Engineer: The target is an OsmC family protein from Limosilactobacillus: MGDSEWAIKNQAREHTFMCDTIKSDGQETGPNPVEYLTGAVNSCVTMSAGMVIKSHQLAIKNFHLTTSATTKDLGHSQSIVTKMHLQVAMDTDLSKEEQQSFVDHVLAVSTVYQTVAKAVAMTVTIAE

The starting binder is a nanobody: EVQLVESGGGLVQAGGSLRLSCVASGISISGHIMAWYRQPPGNERDWVATITKRRTTYADSVKGRFTVSRDNAKNTLYLQMNSLEPEDTATYYCWDLKNRIWGQGTLVTVSS

This is the structural model for those sequences.
Amino acid sequence: MGDSEWAIKNQAREHTFMCDTIKSDGQETGPNPVEYLTGAVNSCVTMSAGMVIKSHQLAIKNFHLTTSATTKDLGHSQSIVTKMHLQVAMDTDLSKEEQQSFVDHVLAVSTVYQTVAKAVAMTVTIAE
Amino acid sequence: EVQLVESGGGLVQAGGSLRLSCVASGISISGHIMAWYRQPPGNERDWVATITKRRTTYADSVKGRFTVSRDNAKNTLYLQMNSLEPEDTATYYCWDLKNRIWGQGTLVTVSS
Repeated sequence: MGDSEWAIKNQAREHTFMCDTIKSDGQETGPNPVEYLTGAVNSCVTMSAGMVIKSHQLAIKNFHLTTSATTKDLGHSQSIVTKMHLQVAMDTDLSKEEQQSFVDHVLAVSTVYQTVAKAVAMTVTIAE
Repeated sequence: EVQLVESGGGLVQAGGSLRLSCVASGISISGHIMAWYRQPPGNERDWVATITKRRTTYADSVKGRFTVSRDNAKNTLYLQMNSLEPEDTATYYCWDLKNRIWGQGTLVTVSS
């Protein structure tokens, strides 16, 4: 057991990270499992965006991604993530059509995004 | 069938010029983010230039010598290469970001 009743310590190679439940007093020691899932999507897409920008030397700065998930209660103590929404912001002189093509490409090469998209309804918007 | 076909490569003496063409078929490339890459013999593919609606950007090694342009009526992307150097020897490829496709490449050899 970690530092709280529900805290889970995870290790990936030499890296450790905490998973916990949401607590009313805000004293949880880490994100919950669904937050790790959205974080994995967010991280993979953001890393893919960085690679695409570098590969083509695109004039894009301050790429920012917020990913949120919607869960559905199935009953019998079961629930699933049914939807994820990705909100993308960037500083660029690309037209909106070019921004959409860039984002579509980034999503297509994002391993975690493509994997999650097989089970979860994904939506993506580009902020003004 | 969607494809990009590069042409215009060949043998040229140092200091010379070539114009490469990339003709698209099965798609329109008007307004697309497009790029030129090159692969020197025995080396990895290197970025050369990118064209968007508002700007064209170039690798430092080719800036001032190479110019990218687009003719929408002919559905063709061009690379004008001037003041060629032996280090410019490579197979040149065009790339369309929206459709995520490469051309087959055209070989440019610059002799000293």

Where do they meet?

Analyst: The site spans target residues V52 to A59 and D93 to V109, two helical stretches with adjoining loops. Nanobody framework residues Y37 and W47 sit against target H56, CDR2 reaches the loops, and CDR3 lies along the helix bearing target H105. Numbering is sequential along each chain, not by an antibody scheme. All structures and outcomes here are computed rather than measured, so real binding may differ.

Engineer: What happens with K53M+R55T in CDR2?

Analyst: Binder K53 hydrogen-bonds through its backbone to target E98, while R55 rests on target A59 and forms a salt bridge with D93. The variant is predicted to bind far worse than the start. It has no reliable pose; losing the charge pair may contribute, but the substitutions cannot be separated.

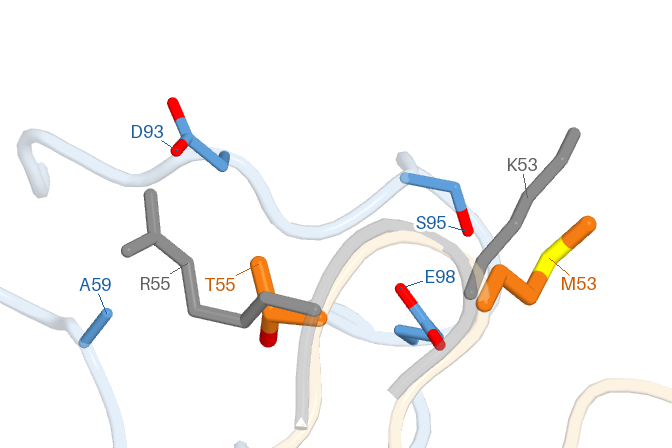
K53M+R55T near target A59, D93, S95 and E98, with old side chains gray, new ones orange and target residues blue. The close-ups each come from a single predicted structure, whose polar contacts are dashed; the text follows the consensus of the predictions, so the two can differ.

Engineer: And R55K alone, at that same contact with target A59 and D93?

Analyst: The calculation disfavors it. Lysine keeps the salt bridge but loses the contact with A59, suggesting that arginine supplies useful shape as well as charge.

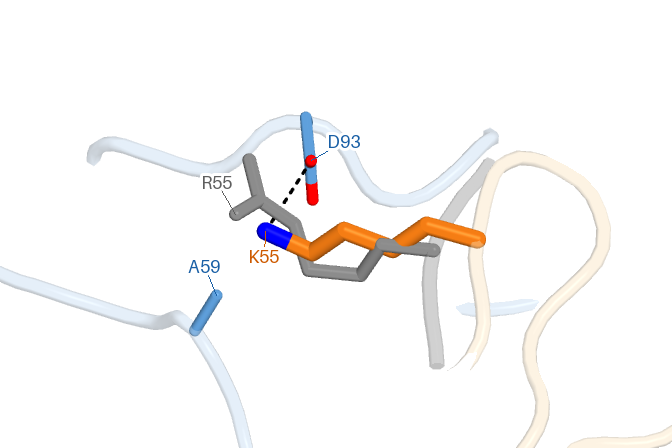
R55K beside target A59 and D93.

Engineer: How about T57N+R100N?

Analyst: T57 in CDR2 only grazes target Q57, and R100 in CDR3 lies against target H105 and A108. This variant is predicted to bind better and becomes the current lead. N57 hydrogen-bonds to the backbone of target Q57, N100 keeps only the H105 contact, and binder W95 loses its contact with H105. The added hydrogen bond may help, though neither substitution is tested alone.

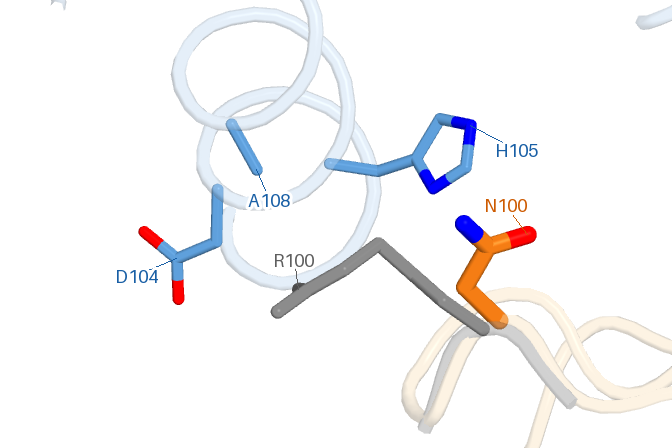
R100N with target D104, H105 and A108.

Engineer: What does I33V+R54N do to that lead?

Analyst: I33 in CDR1 touches target L94 and E98, and R54 in CDR2 leans on target D93. Predicted binding is much worse. V33 no longer reaches L94, while N54 hydrogen-bonds to the D93 backbone. Elsewhere, binder W102 replaces W47 against target H56, and binder L97 meets target F102. The lost packing may outweigh these gains.

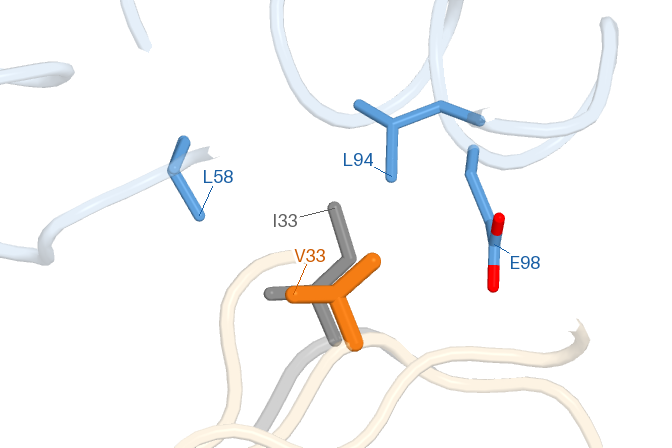
I33V with target L58, L94 and E98.

Engineer: What about T52Y+L97M?

Analyst: T52 in CDR2 sits on target L94, and L97 in CDR3 on target S101 and H105. The pair is strongly disfavored, and the model cannot place it with confidence. Tyrosine may be too bulky there, but no contacts are available to support that.

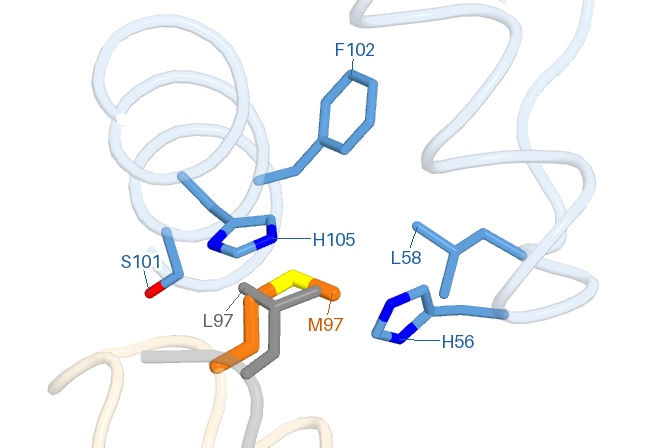
L97M among target H56, L58, S101, F102 and H105.

Engineer: And an aromatic side chain, R55F?

Analyst: It replaces the arginine that touches target A59 and pairs with D93, and is predicted to bind far worse. Phenylalanine contacts target A59, D93 and L94, while binder R54 shifts from target D93 to S95. Extra packing apparently cannot make up for leaving an aspartate without its positive partner.

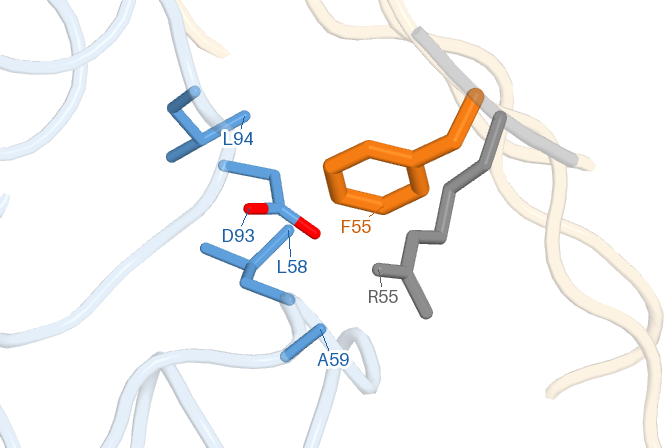
R55F with target L58, A59, D93 and L94.

Engineer: How does R55I+N57L fare?

Analyst: In the current lead, R55 holds target A59 and D93, and N57 bonds to the backbone of target Q57. The calculation heavily disfavors the variant and gives no dependable pose. Neither new side chain can form a salt bridge or hydrogen bond, which is a plausible cause.

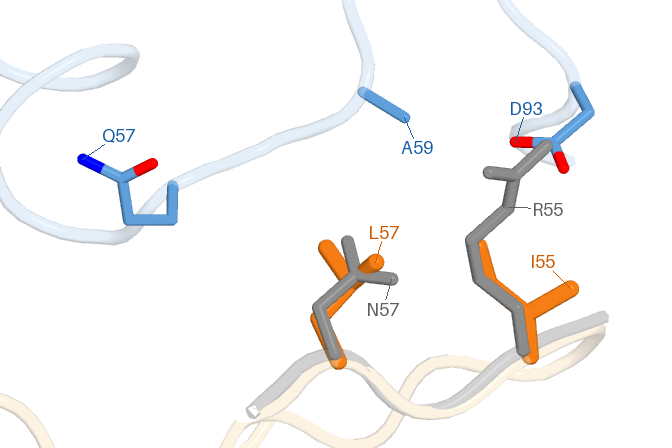
R55I+N57L overlaid on the lead's pose, near target Q57, A59 and D93.

Engineer: What of T50N+R55S?

Analyst: T50 in CDR2 hydrogen-bonds to the backbone of target H56, and R55 again starts on target A59 and D93. This one is predicted to bind worse. N50 bonds to the backbones of both H56 and Q57, but S55 in the binder hardly reaches D93. The missing salt bridge probably costs more than the added bond returns.

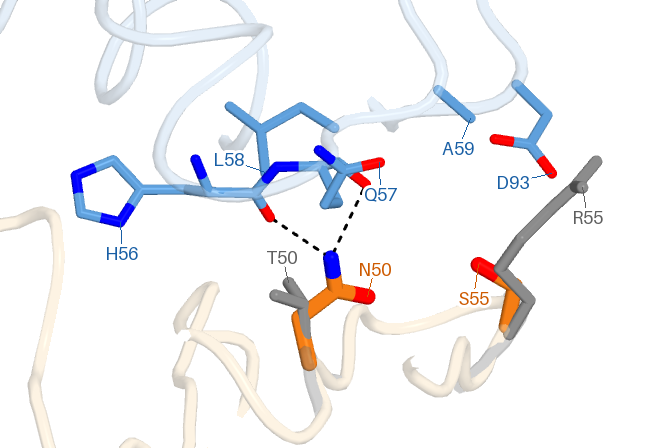
T50N+R55S with target H56, Q57, L58, A59 and D93.

Engineer: And R55M+L97T?

Analyst: These alter the arginine on target A59 and D93 and the leucine on target S101 and H105. Modelled binding is far worse, with no trustworthy placement. Methionine has length but no charge, and threonine offers less nonpolar surface than leucine; either could matter.

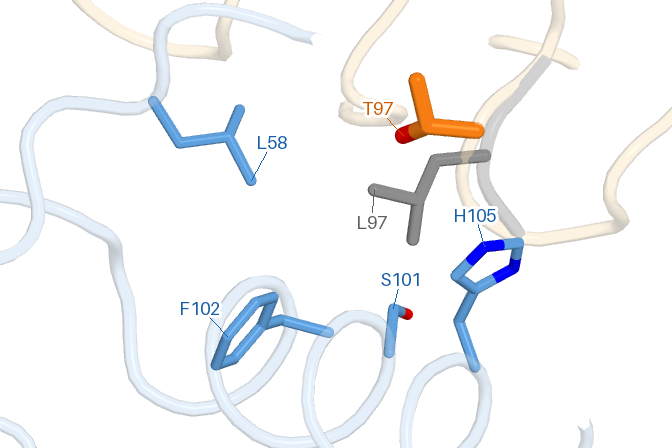
L97T superimposed on the lead's pose, with target L58, S101, F102 and H105.

Engineer: What comes of I33H+W95G?

Analyst: I33 contacts target L94 and E98, while W95 in CDR3 lies against target H56. The variant is strongly disfavored. Its pose is uncertain, so I can only infer that histidine suits the partly nonpolar patch poorly, or that glycine leaves a gap and loosens the base of the loop.

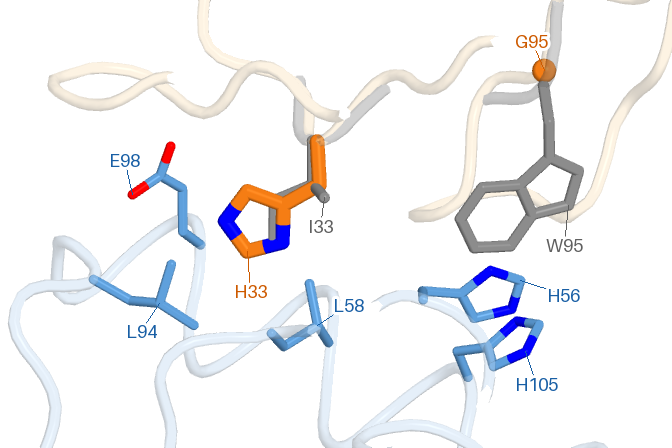
I33H+W95G placed on the lead's pose, with target H56, L58, L94, E98 and H105.

Engineer: And W95L, changing only that tryptophan on target H56?

Analyst: The calculation favors it, so it joins T57N+R100N in the current lead. L95 only brushes target H56 and H105, but binder I33 gains contacts with target L58, S101 and F102. Binder Y37 loses its hydrogen bond to the backbone of target S55, and L97 leaves target S101. A smaller, still hydrophobic residue may let the nanobody settle closer around I33.

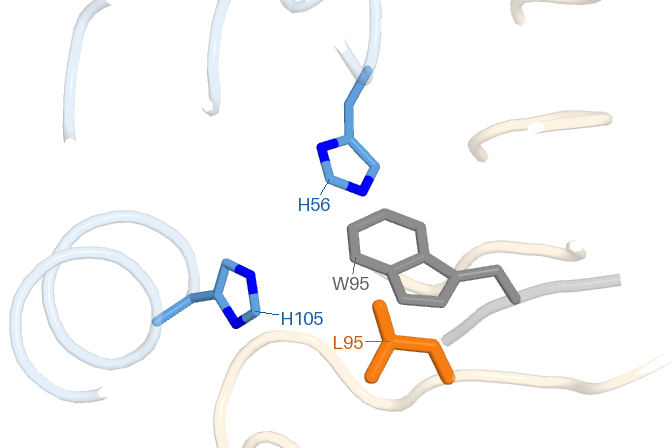
W95L beside target H56 and H105.

Engineer: How about S30N+R54F?

Analyst: S30 in CDR1 skims target E97, and R54 rests on target D93. The variant is predicted to bind much worse than the current lead, and no convincing pose emerges. Removing a positive charge near D93 may hurt, as it may in the R54N variant, but neither case isolates that position.

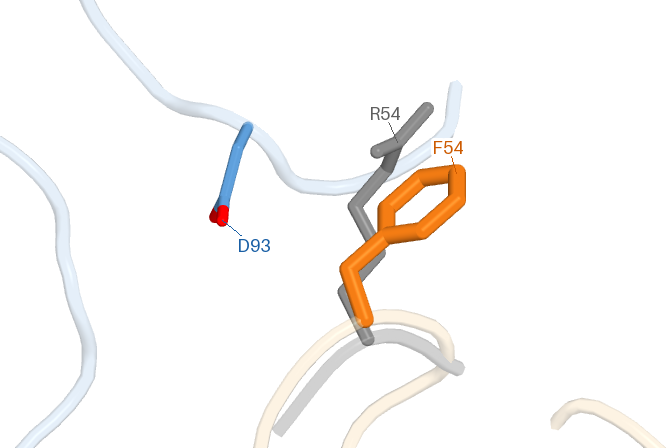
R54F next to target D93.

Engineer: What does K53R+L97F give?

Analyst: K53 makes its backbone bond to target E98. L97 now touches target H56 and H105, also bonding to H105 through its backbone. Predicted binding is better, and both substitutions enter the current lead. R53 keeps the E98 bond, while F97 gives up its backbone bond but covers target V52, H56 and H105. Binder L95 now presses on H105, and N100 hydrogen-bonds to it, although I33 loses its packing against target S101. An aromatic ring plausibly fills the space by the two histidines better, but R53 may also contribute.

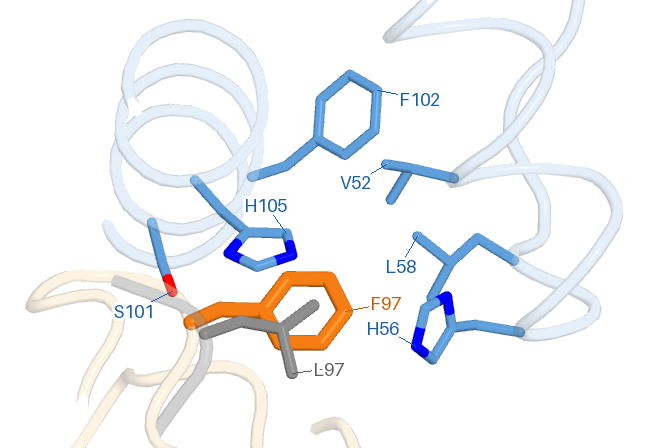
L97F among target V52, H56, L58, S101, F102 and H105.

Engineer: And S30K, where serine is just within reach of target E97?

Analyst: The prediction is essentially unchanged, so the lead keeps serine. Lysine also makes only glancing contact, apparently too peripheral to form a useful salt bridge.

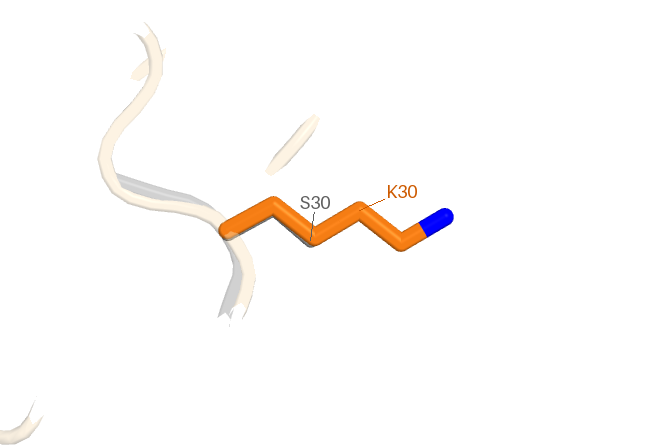
S30K, with no target residue near enough to draw.

Engineer: What about N99V in CDR3?

Analyst: N99 has no consistent contact with the target. The calculation is indifferent, and the substitution is not kept. Valine finds no steady partner either. Binder H32 gains target E97 and S101, and F97 gains target F102, while L95 loses target H105 and K98 loses its backbone bond to S101. These shifts may cancel out.

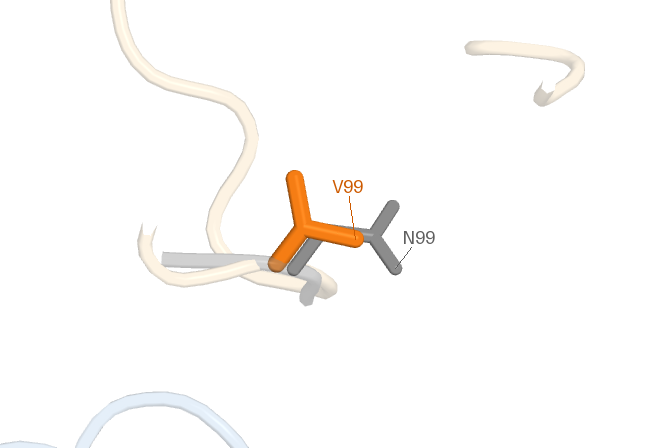
N99V, with no target residue close enough to show.

Engineer: And S30H+K98Q?

Analyst: S30 lightly touches target E97. K98 in CDR3 lies on target S101 and D104, with a backbone bond to the former and a salt bridge to the latter. The variant is predicted to bind worse. H30 makes no stable contact, and Q98 retains S101 but loses D104. The lost charge pair is the likelier cause, though it is not isolated.

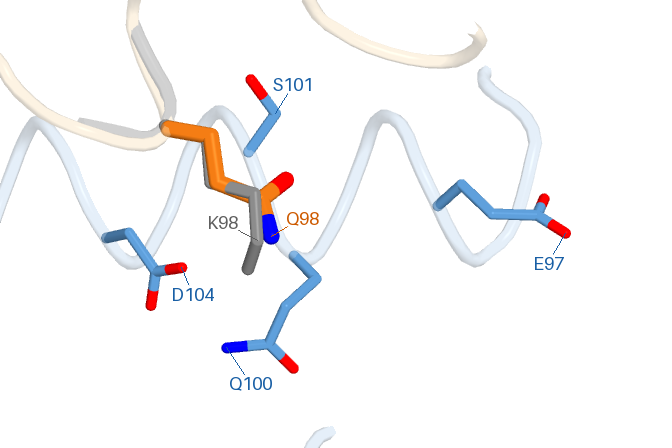
K98Q with target E97, Q100, S101 and D104.

Engineer: Which design comes out best overall?

Analyst: The one carrying K53R+T57N+W95L+L97F+R100N, which has a confidently modelled interface and is predicted to bind far better than the start: EVQLVESGGGLVQAGGSLRLSCVASGISISGHIMAWYRQPPGNERDWVATITRRRTNYADSVKGRFTVSRDNAKNTLYLQMNSLEPEDTATYYCLDFKNNIWGQGTLVTVSS

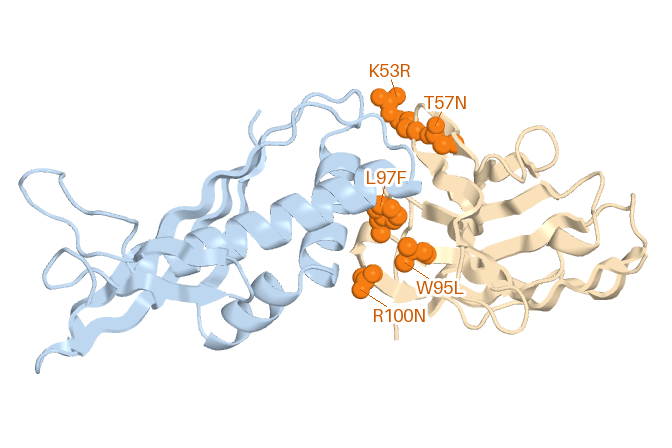
The whole final complex, with the target pale blue, the binder pale orange and side chains that differ from the start as orange spheres.

Engineer: So what does this target want from a binder?

Analyst: The predictions favor a hydrophobic and aromatic center flanked by charge pairs. In the center, binder Y37, W47 and F97 surround target H56, L95 and F97 meet target H105, and I33 covers target L58 and F102. Leucine is preferred to tryptophan at binder position 95. On the flanks, binder R55 pairs with target D93, and K98 with target D104. Asparagines at binder positions 57 and 100, favored together, add polar side chains against target Q57 and H105.

Above all, the predictions argue against replacing binder R55, even with lysine. On the weaker evidence of paired substitutions, they also discourage removing the charge from R54 or K98, changing I33, enlarging T52, or putting glycine at 95 or methionine or threonine at 97. The single substitutions at peripheral positions 30 and 99 bring no predicted gain.